Biochemist: The target is D-aminoacyl-tRNA deacylase from the Patescibacteria group.

Target sequence: MKLVIQRVDEGLVTVADKVVGKIGGGYVVLVGIGKNDEEKVVRAMAKKLIDLRIMADEKGKMNQSIVEVSGEILLVSQFTLYAQTAGRRPGFTQAASPDEARKLFELFVNEIRKAGVIVQTGQFGEYMKVTLTNDGPVTIILES

Starting antibody Fv: VH: QVQLVQSGGGVVQPGRSLKLSCLASGYLIIVFDMNWVKQRPGRGLEWIGRIKKRSNEIHYNQDFKDRFTISRDKSKNTLYLQMNSLRPEDTAVYYCARMNPTGYADWGQGTLVTVSS VL: DIQMTQSPSTLSASVGDRVTITCKASENILNRLSWYQQKPGKAPKLLIYGAKKLKTGVPSRFSGSGSGTDFTLTISSLQPDDFATYYCGQGFSTPYTFGQGTKVEVK

The predicted pose of the binder on its target:
Amino acid sequence: MKLVIQRVDEGLVTVADKVVGKIGGGYVVLVGIGKNDEEKVVRAMAKKLIDLRIMADEKGKMNQSIVEVSGEILLVSQFTLYAQTAGRRPGFTQAASPDEARKLFELFVNEIRKAGVIVQTGQFGEYMKVTLTNDGPVTIILES
Amino acid sequence: QVQLVQSGGGVVQPGRSLKLSCLASGYLIIVFDMNWVKQRPGRGLEWIGRIKKRSNEIHYNQDFKDRFTISRDKSKNTLYLQMNSLRPEDTAVYYCARMNPTGYADWGQGTLVTVSS
Amino acid sequence: DIQMTQSPSTLSASVGDRVTITCKASENILNRLSWYQQKPGKAPKLLIYGAKKLKTGVPSRFSGSGSGTDFTLTISSLQPDDFATYYCGQGFSTPYTFGQGTKVEVK
Repeated sequence: MKLVIQRVDEGLVTVADKVVGKIGGGYVVLVGIGKNDEEKVVRAMAKKLIDLRIMADEKGKMNQSIVEVSGEILLVSQFTLYAQTAGRRPGFTQAASPDEARKLFELFVNEIRKAGVIVQTGQFGEYMKVTLTNDGPVTIILES
Repeated sequence: QVQLVQSGGGVVQPGRSLKLSCLASGYLIIVFDMNWVKQRPGRGLEWIGRIKKRSNEIHYNQDFKDRFTISRDKSKNTLYLQMNSLRPEDTAVYYCARMNPTGYADWGQGTLVTVSS
Repeated sequence: DIQMTQSPSTLSASVGDRVTITCKASENILNRLSWYQQKPGKAPKLLIYGAKKLKTGVPSRFSGSGSGTDFTLTISSLQPDDFATYYCGQGFSTPYTFGQGTKVEVK
């Protein structure tokens, strides 16, 4: 399972020019589900994301979690994080099937909401436009 | 402990100018979005604008953009509202507020401005 | 601009009553809605953000519901400290806007 975590001042997703998800300060997270990922991996990655201390404290240092600052998370499913780029055209054979990816993505969303974090999402499988303002910037990659 | 202490209000004649101050303590003012909100006597809340954290980007309500200017001084940890060409309808309490990711969690005590001839 | 319309404008209630205040947005604001309490001579105080989430330290008798255009603030059992004016505010797009307020007063 792969996460690309971007700390933002604001983020949103549009589908056919309609805003379907929007957050203020927090994270925009691109979520890749691998073909061998299991529920235990998804739960562990949710805990890592919740516990990650990259939000600014009162002095501007990366010293607080998303929960501590009441920040928001915008989760966007992105199978292309499993790109194999040895050739000029990427392959994606290590990404999960759409059905399995949707199932585990929904589990991931639910695990984060259980921690009391406001979660917005894109629309799984749709053509999405993602708009964000990086805060820092701060970009963290987590892999299982 | 976060505190916002406001000053600079008073009674002024129409057409005059006034500068409101909001001194922050317990945090660095440049690290968070800062806002001004107007409340006329017996009326609701009206957003004036915000200055973005770590930026000179300012977003204004169009009703105020021509006469009001938001600024801050990071060395004094102070937010300002410059109000020009004051009118009787500008008579109100003015609040500064720190925006957290989801709302206005910290407010100053408010500063009364009275515009009368 | 997004208009926020609260109902009712004034509400008379007794201690122990269940109080419900509604807020309607003129367009879809997703969950970008906050509720504030204000007492005379004091600054507003944040109660609920993200339509439903209680701010830390706010009593659990307060709850928020709704999404999109229709939102509700509920006080399950009114206490003496809850007589105040309540505002909704949207944080979806600038200019940020507030409802006109709901005064909750002693019956």

Structural biologist: Every structure and outcome here is predicted, and none is measured.

Biochemist: Numbering each chain sequentially, what does VH V31L/F32E do?

Structural biologist: In CDR-H1, V31 rests against target G60, while F32 grazes target D57 and E58. Predicted affinity decreases. VH L31 still meets G60, but E32 finds no steady partner. A carboxylate may be unwelcome beside this acidic loop, though the leucine could also be responsible.

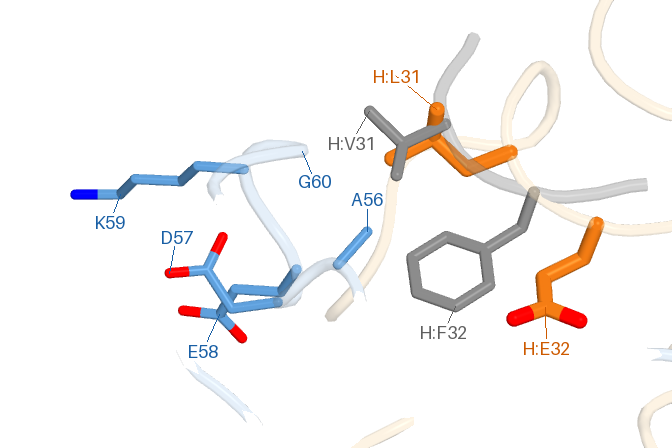
VH V31L/F32E beside target A56 to G60, with old side chains gray, new ones orange and target residues blue. Throughout, dashed lines are the polar contacts of just the one model drawn; the description keeps to bonds found in a majority of the models.

Biochemist: What about VH L28E/G103Y?

Structural biologist: VH L28 lies against target K59 and forms a backbone-to-backbone hydrogen bond with target E58; G103, in CDR-H3, has no stable contact. The pair is predicted to be advantageous and enters the parent sequence. VH E28 keeps both interactions, and Y103 reaches target S70. VH T102 also gains target G24, and VL R32 target K22. Charge complementarity with K59, added packing or both may help.

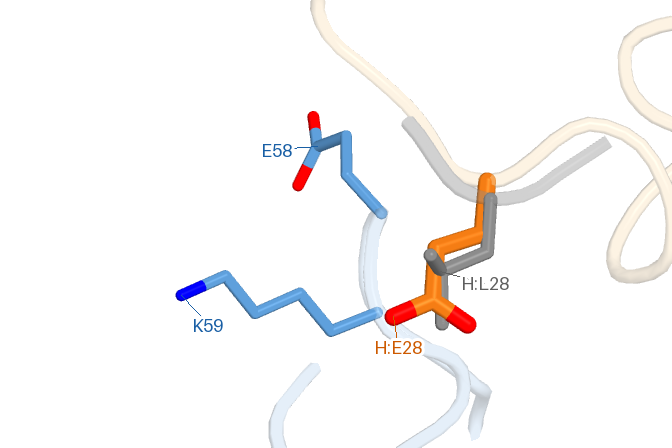
VH L28E with target E58 and K59.

Biochemist: How does VH F32Y/P101A compare with that parent?

Structural biologist: VH F32 only brushes the acidic loop, whereas P101 in CDR-H3 sits against target G25 and G71. This variant is predicted to be damaging. VH Y32 has no steady contact, A101 hardly reaches the target, and V31 and T102 lose their packing. Proline's ring may both fit against the glycines and shape the binder loop.

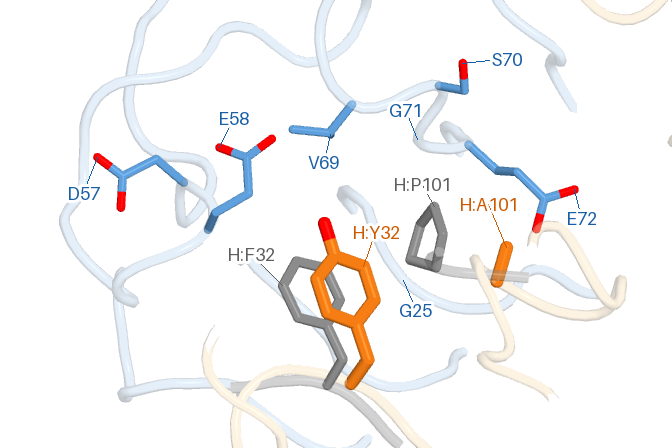
VH F32Y/P101A near target G25, D57, E58 and G71.

Biochemist: And VH P101S with VL L30F?

Structural biologist: Alongside that proline, this changes a CDR-L1 leucine that covers target strand residues V20, G21 and K22. Predicted affinity decreases sharply. No reliable binding arrangement emerges, so a loosened CDR-H3 and crowding by phenylalanine are only possibilities.

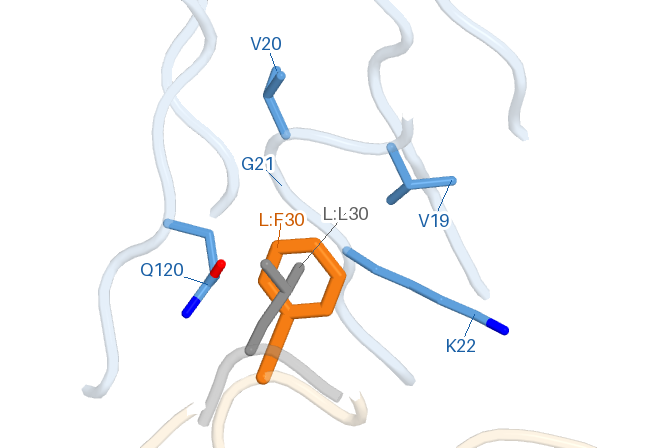
VL L30F beside target V19 to K22.

Biochemist: What happens with VH P101S/T102R?

Structural biologist: These neighbours touch target G25 and G71, and G24 and E72, respectively. The combination is predicted to be severely damaging, and the model cannot place the antibody with confidence. Arginine might seem a natural partner for target E72, but nothing shows that such a pair forms.

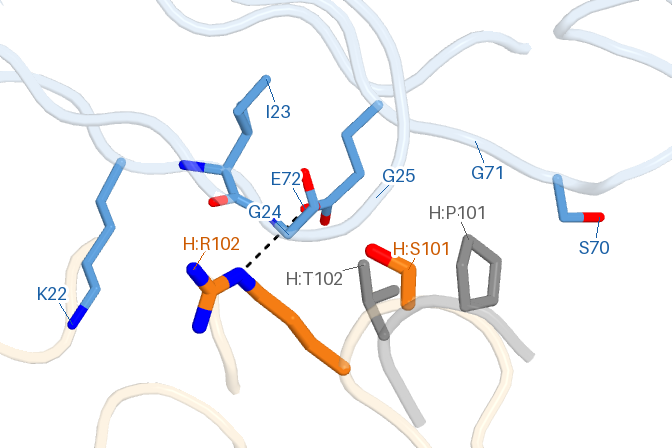
VH P101S/T102R near target G24, G25, G71 and E72.

Biochemist: How about VH P101T with VL F92D?

Structural biologist: The proline meets the two target glycines; F92, in CDR-L3, lies on target V19 and K22 and has a backbone hydrogen bond to K22. There is a large decrease in predicted affinity, with no trustworthy geometry. Aspartate would be a poor replacement for an aromatic ring against valine, although losing proline might suffice.

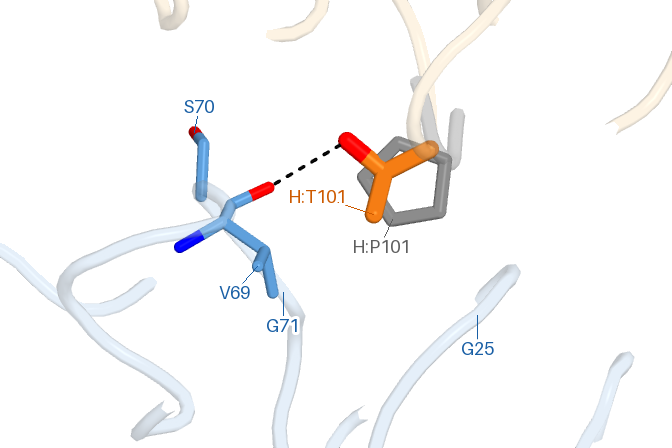
VH P101T with target G25 and V69 to G71.

Biochemist: What does VH V31P/K53R do?

Structural biologist: VH V31 contacts target G60, and K53 in CDR-H2 forms salt bridges with target D9 and D135. Predicted affinity falls steeply, leaving the new contacts uncertain. Proline could distort CDR-H1, or arginine, despite keeping the charge, could fit the two aspartates less well.

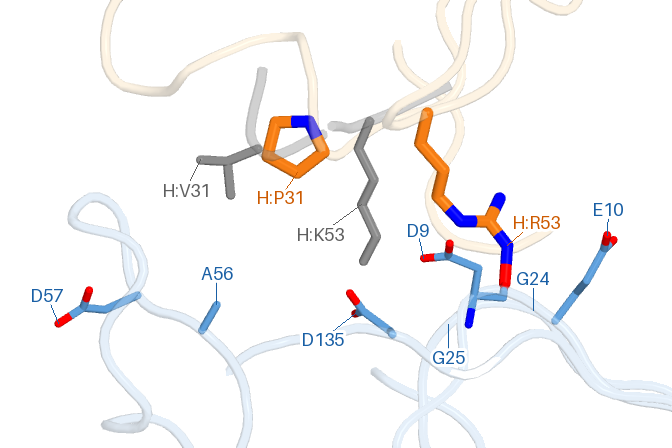
VH V31P/K53R near target D9, A56, D57 and D135.

Biochemist: And VH V31M with VL R32H?

Structural biologist: The valine sits on target G60, while R32 in CDR-L1 lies along target K22 and I23 and makes a salt bridge with E72. This is predicted to be very damaging. VL H32 keeps the packing and bonds to the K22 backbone, but the salt bridge disappears. VH M31 merely skims the target, and VH Y27 and E28 lose target E58. Both the shorter, mostly neutral histidine and a disturbed CDR-H1 probably matter.

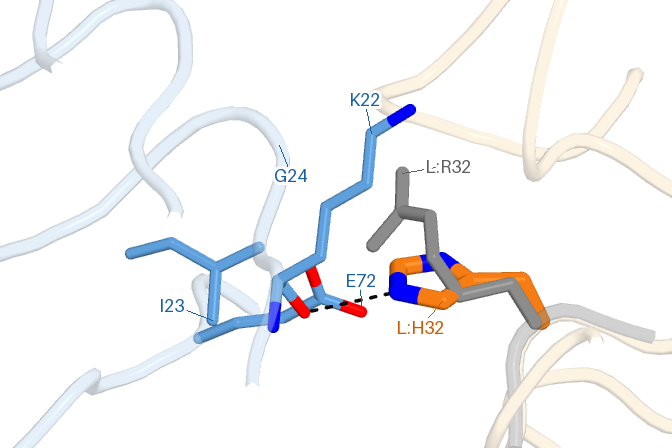
VL R32H with target K22, I23, G24 and E72.

Biochemist: What about VH Y27I/T102I?

Structural biologist: Y27, in CDR-H1, leans on target E58, and VH T102 on target G24 and E72. The substitutions are predicted to be tolerated, without a clear gain, so the parent sequence stays. Both isoleucines preserve those contacts, suggesting that neither the ring nor the hydroxyl groups are essential.

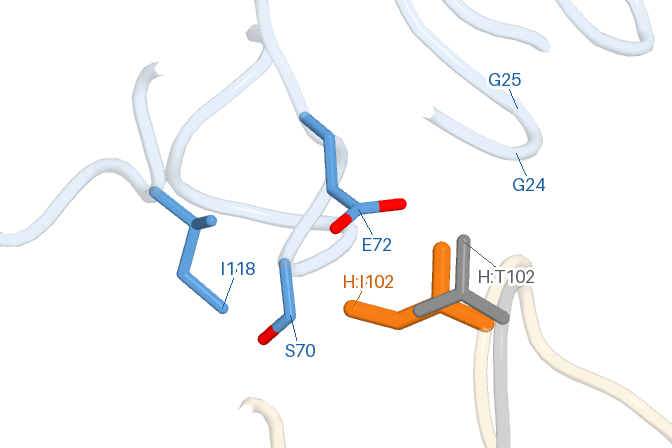
VH T102I near target G24, G25 and E72.

Biochemist: How does VH P101Y with VL S93R fare?

Structural biologist: The proline rests on target G25 and G71; S93, in CDR-L3, has no lasting contact. Predicted affinity decreases greatly, and the complex has no dependable arrangement. Every variant replacing VH P101 has fared worse, which points to the proline, though each carries a second substitution.

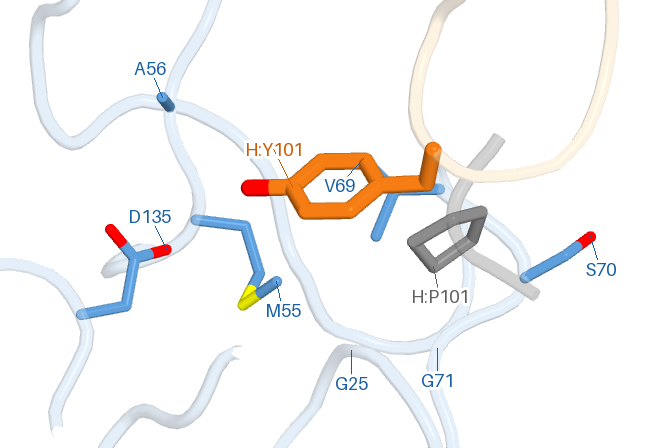
VH P101Y near target G25, M55 and G71.

Biochemist: What comes of VL N31I/P95A?

Structural biologist: N31, in CDR-L1, lightly touches target I118 and Q120, and P95, in CDR-L3, makes no steady contact. Predicted affinity increases, making this the parent sequence. VL I31 now packs against target Q120, while A95 remains without a partner. The benefit could come from that packing or indirectly from a freer CDR-L3 backbone.

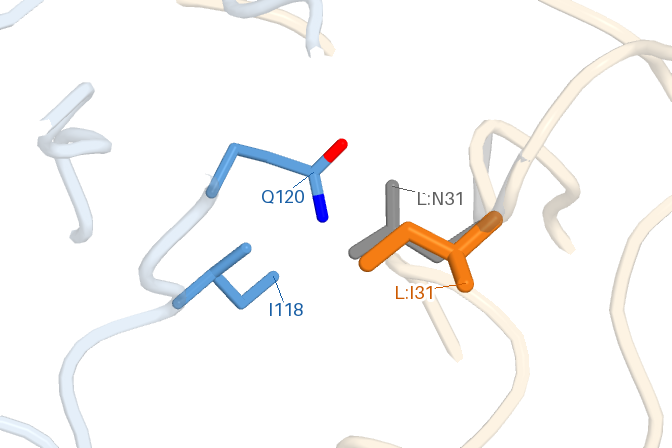
VL N31I with target I118 and Q120.

Biochemist: And VH F32W with VL K53R?

Structural biologist: VH F32 grazes target D57 and E58; K53, in CDR-L2, touches target G116 and bonds to its backbone. The variant is predicted to be damaging. VL R53 bonds to the target V117 backbone instead and adds I118, while VH W32 stays peripheral. VH R98 gains a salt bridge to target E58, but VH P101 and T102 lose target G25 and G24. Those losses may outweigh the additions.

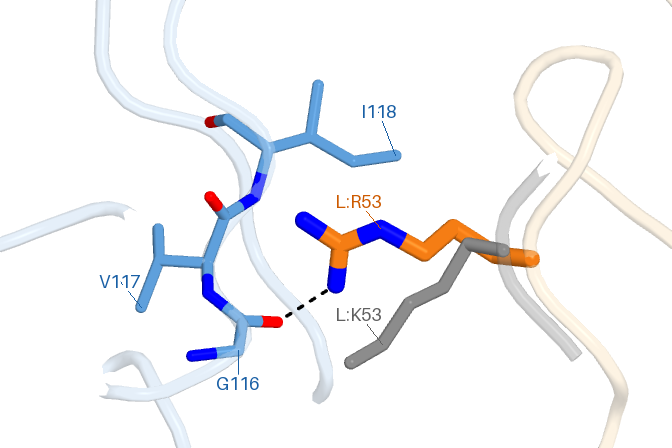
VL K53R with target G116, V117 and I118.

Biochemist: What about VH V31P with VL G50L?

Structural biologist: The valine meets target G60, and G50 in CDR-L2 just reaches target I118. Predicted affinity drops sharply, with no convincing placement of the antibody. Both variants containing VH P31 behave this way, so backbone strain is plausible, but leucine may also lack room.

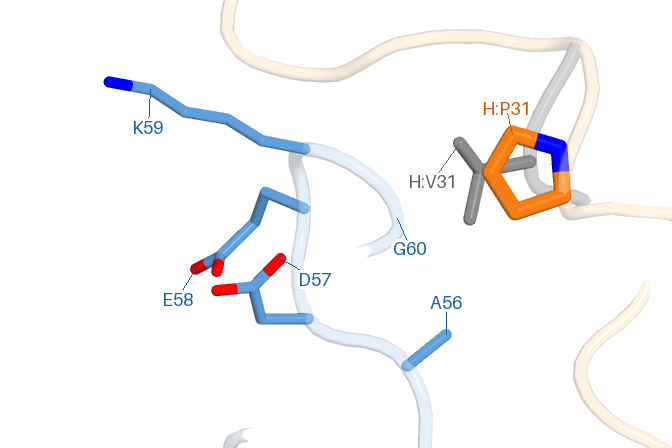
VH V31P beside target A56 to G60.

Biochemist: How about VH K53H with VL G50F?

Structural biologist: The lysine bridges target D9 and D135, and the glycine brushes target I118. The pair is predicted to be highly damaging. VH H53 touches both aspartates and hydrogen-bonds to D135, but forms no salt bridge. VL F50 packs against target E72 and I118, while VL Y49 loses I118 and VL I31 loses target Q120. Lost charge pairing and displaced neighbours are both likely costs.

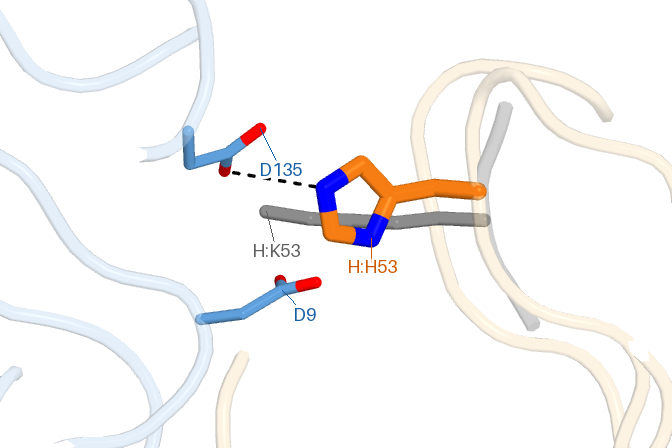
VH K53H with target D9 and D135.

Biochemist: What does VH N100R/T102I do?

Structural biologist: In CDR-H3, N100 skims target V69, and T102 contacts target G24 and E72. Predicted affinity is essentially unchanged, and the parent sequence is retained. VH R100 only brushes target E58, E68 and V69, and VH I102 keeps E72 but not G24. VH R98 gains a salt bridge to target E58, so gains and losses may cancel.

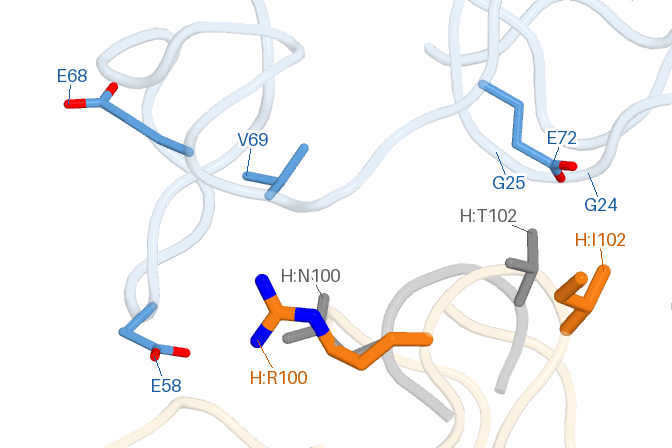
VH N100R/T102I near target G24, E58, V69 and E72.

Biochemist: And VH T102S with VL I31N?

Structural biologist: The threonine lies against target G24 and E72, and the isoleucine against target Q120. This is predicted to be advantageous and becomes the parent sequence. Yet VH S102 only grazes E72, and the restored VL N31 scarcely meets target I118 and Q120. The contacts do not explain the gain, and they cast doubt on isoleucine as the source of the earlier one.

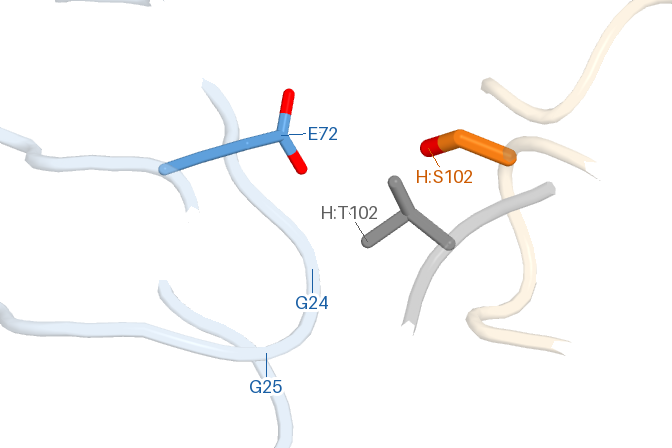
VH T102S with target G24, G25 and E72.

Biochemist: Which design is best overall?

Structural biologist: That one, carrying VH L28E/T102S/G103Y and VL P95A. Its predicted affinity is far above that of the start, and its interface is modelled with confidence.

Final sequence: VH: QVQLVQSGGGVVQPGRSLKLSCLASGYEIIVFDMNWVKQRPGRGLEWIGRIKKRSNEIHYNQDFKDRFTISRDKSKNTLYLQMNSLRPEDTAVYYCARMNPSYYADWGQGTLVTVSS VL: DIQMTQSPSTLSASVGDRVTITCKASENILNRLSWYQQKPGKAPKLLIYGAKKLKTGVPSRFSGSGSGTDFTLTISSLQPDDFATYYCGQGFSTAYTFGQGTKVEVK

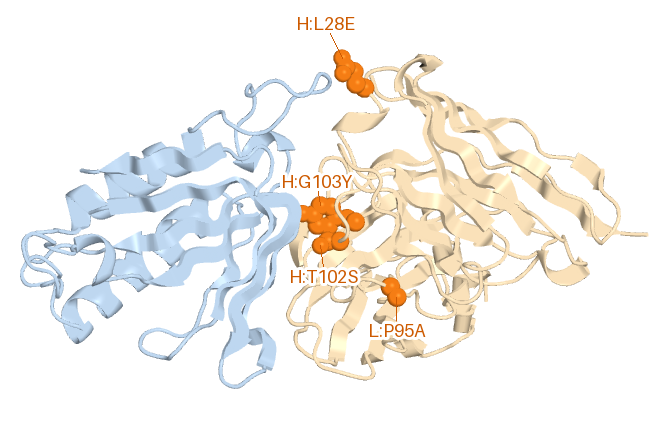
The whole final complex, with the target pale blue, the binder pale orange and side chains differing from the start as orange spheres.

Biochemist: So what does this target want from a binder?

Structural biologist: The predictions favor positive side chains at its carboxylates: VH K53 for target D9 and D135, and VL R32 for target E72. They favor hydrophobic VL L30 and F92 along the target's V19 to K22 strand, VL Y49 against target S70 and I118, and VL K53 bonding to the target G116 backbone. The target's E58 to G60 loop is held by tyrosine or isoleucine at VH 27, the backbone of VH E28, and compact VH V31.

In CDR-H3 they favor P101, S102 and Y103, although none makes a firm contact in the final model. They argue against replacing VH P101, V31 or F32, putting bulk at VL G50, or exchanging the salt-bridging residues for histidine. Because the substitutions come in pairs, each preference at a single position remains an inference.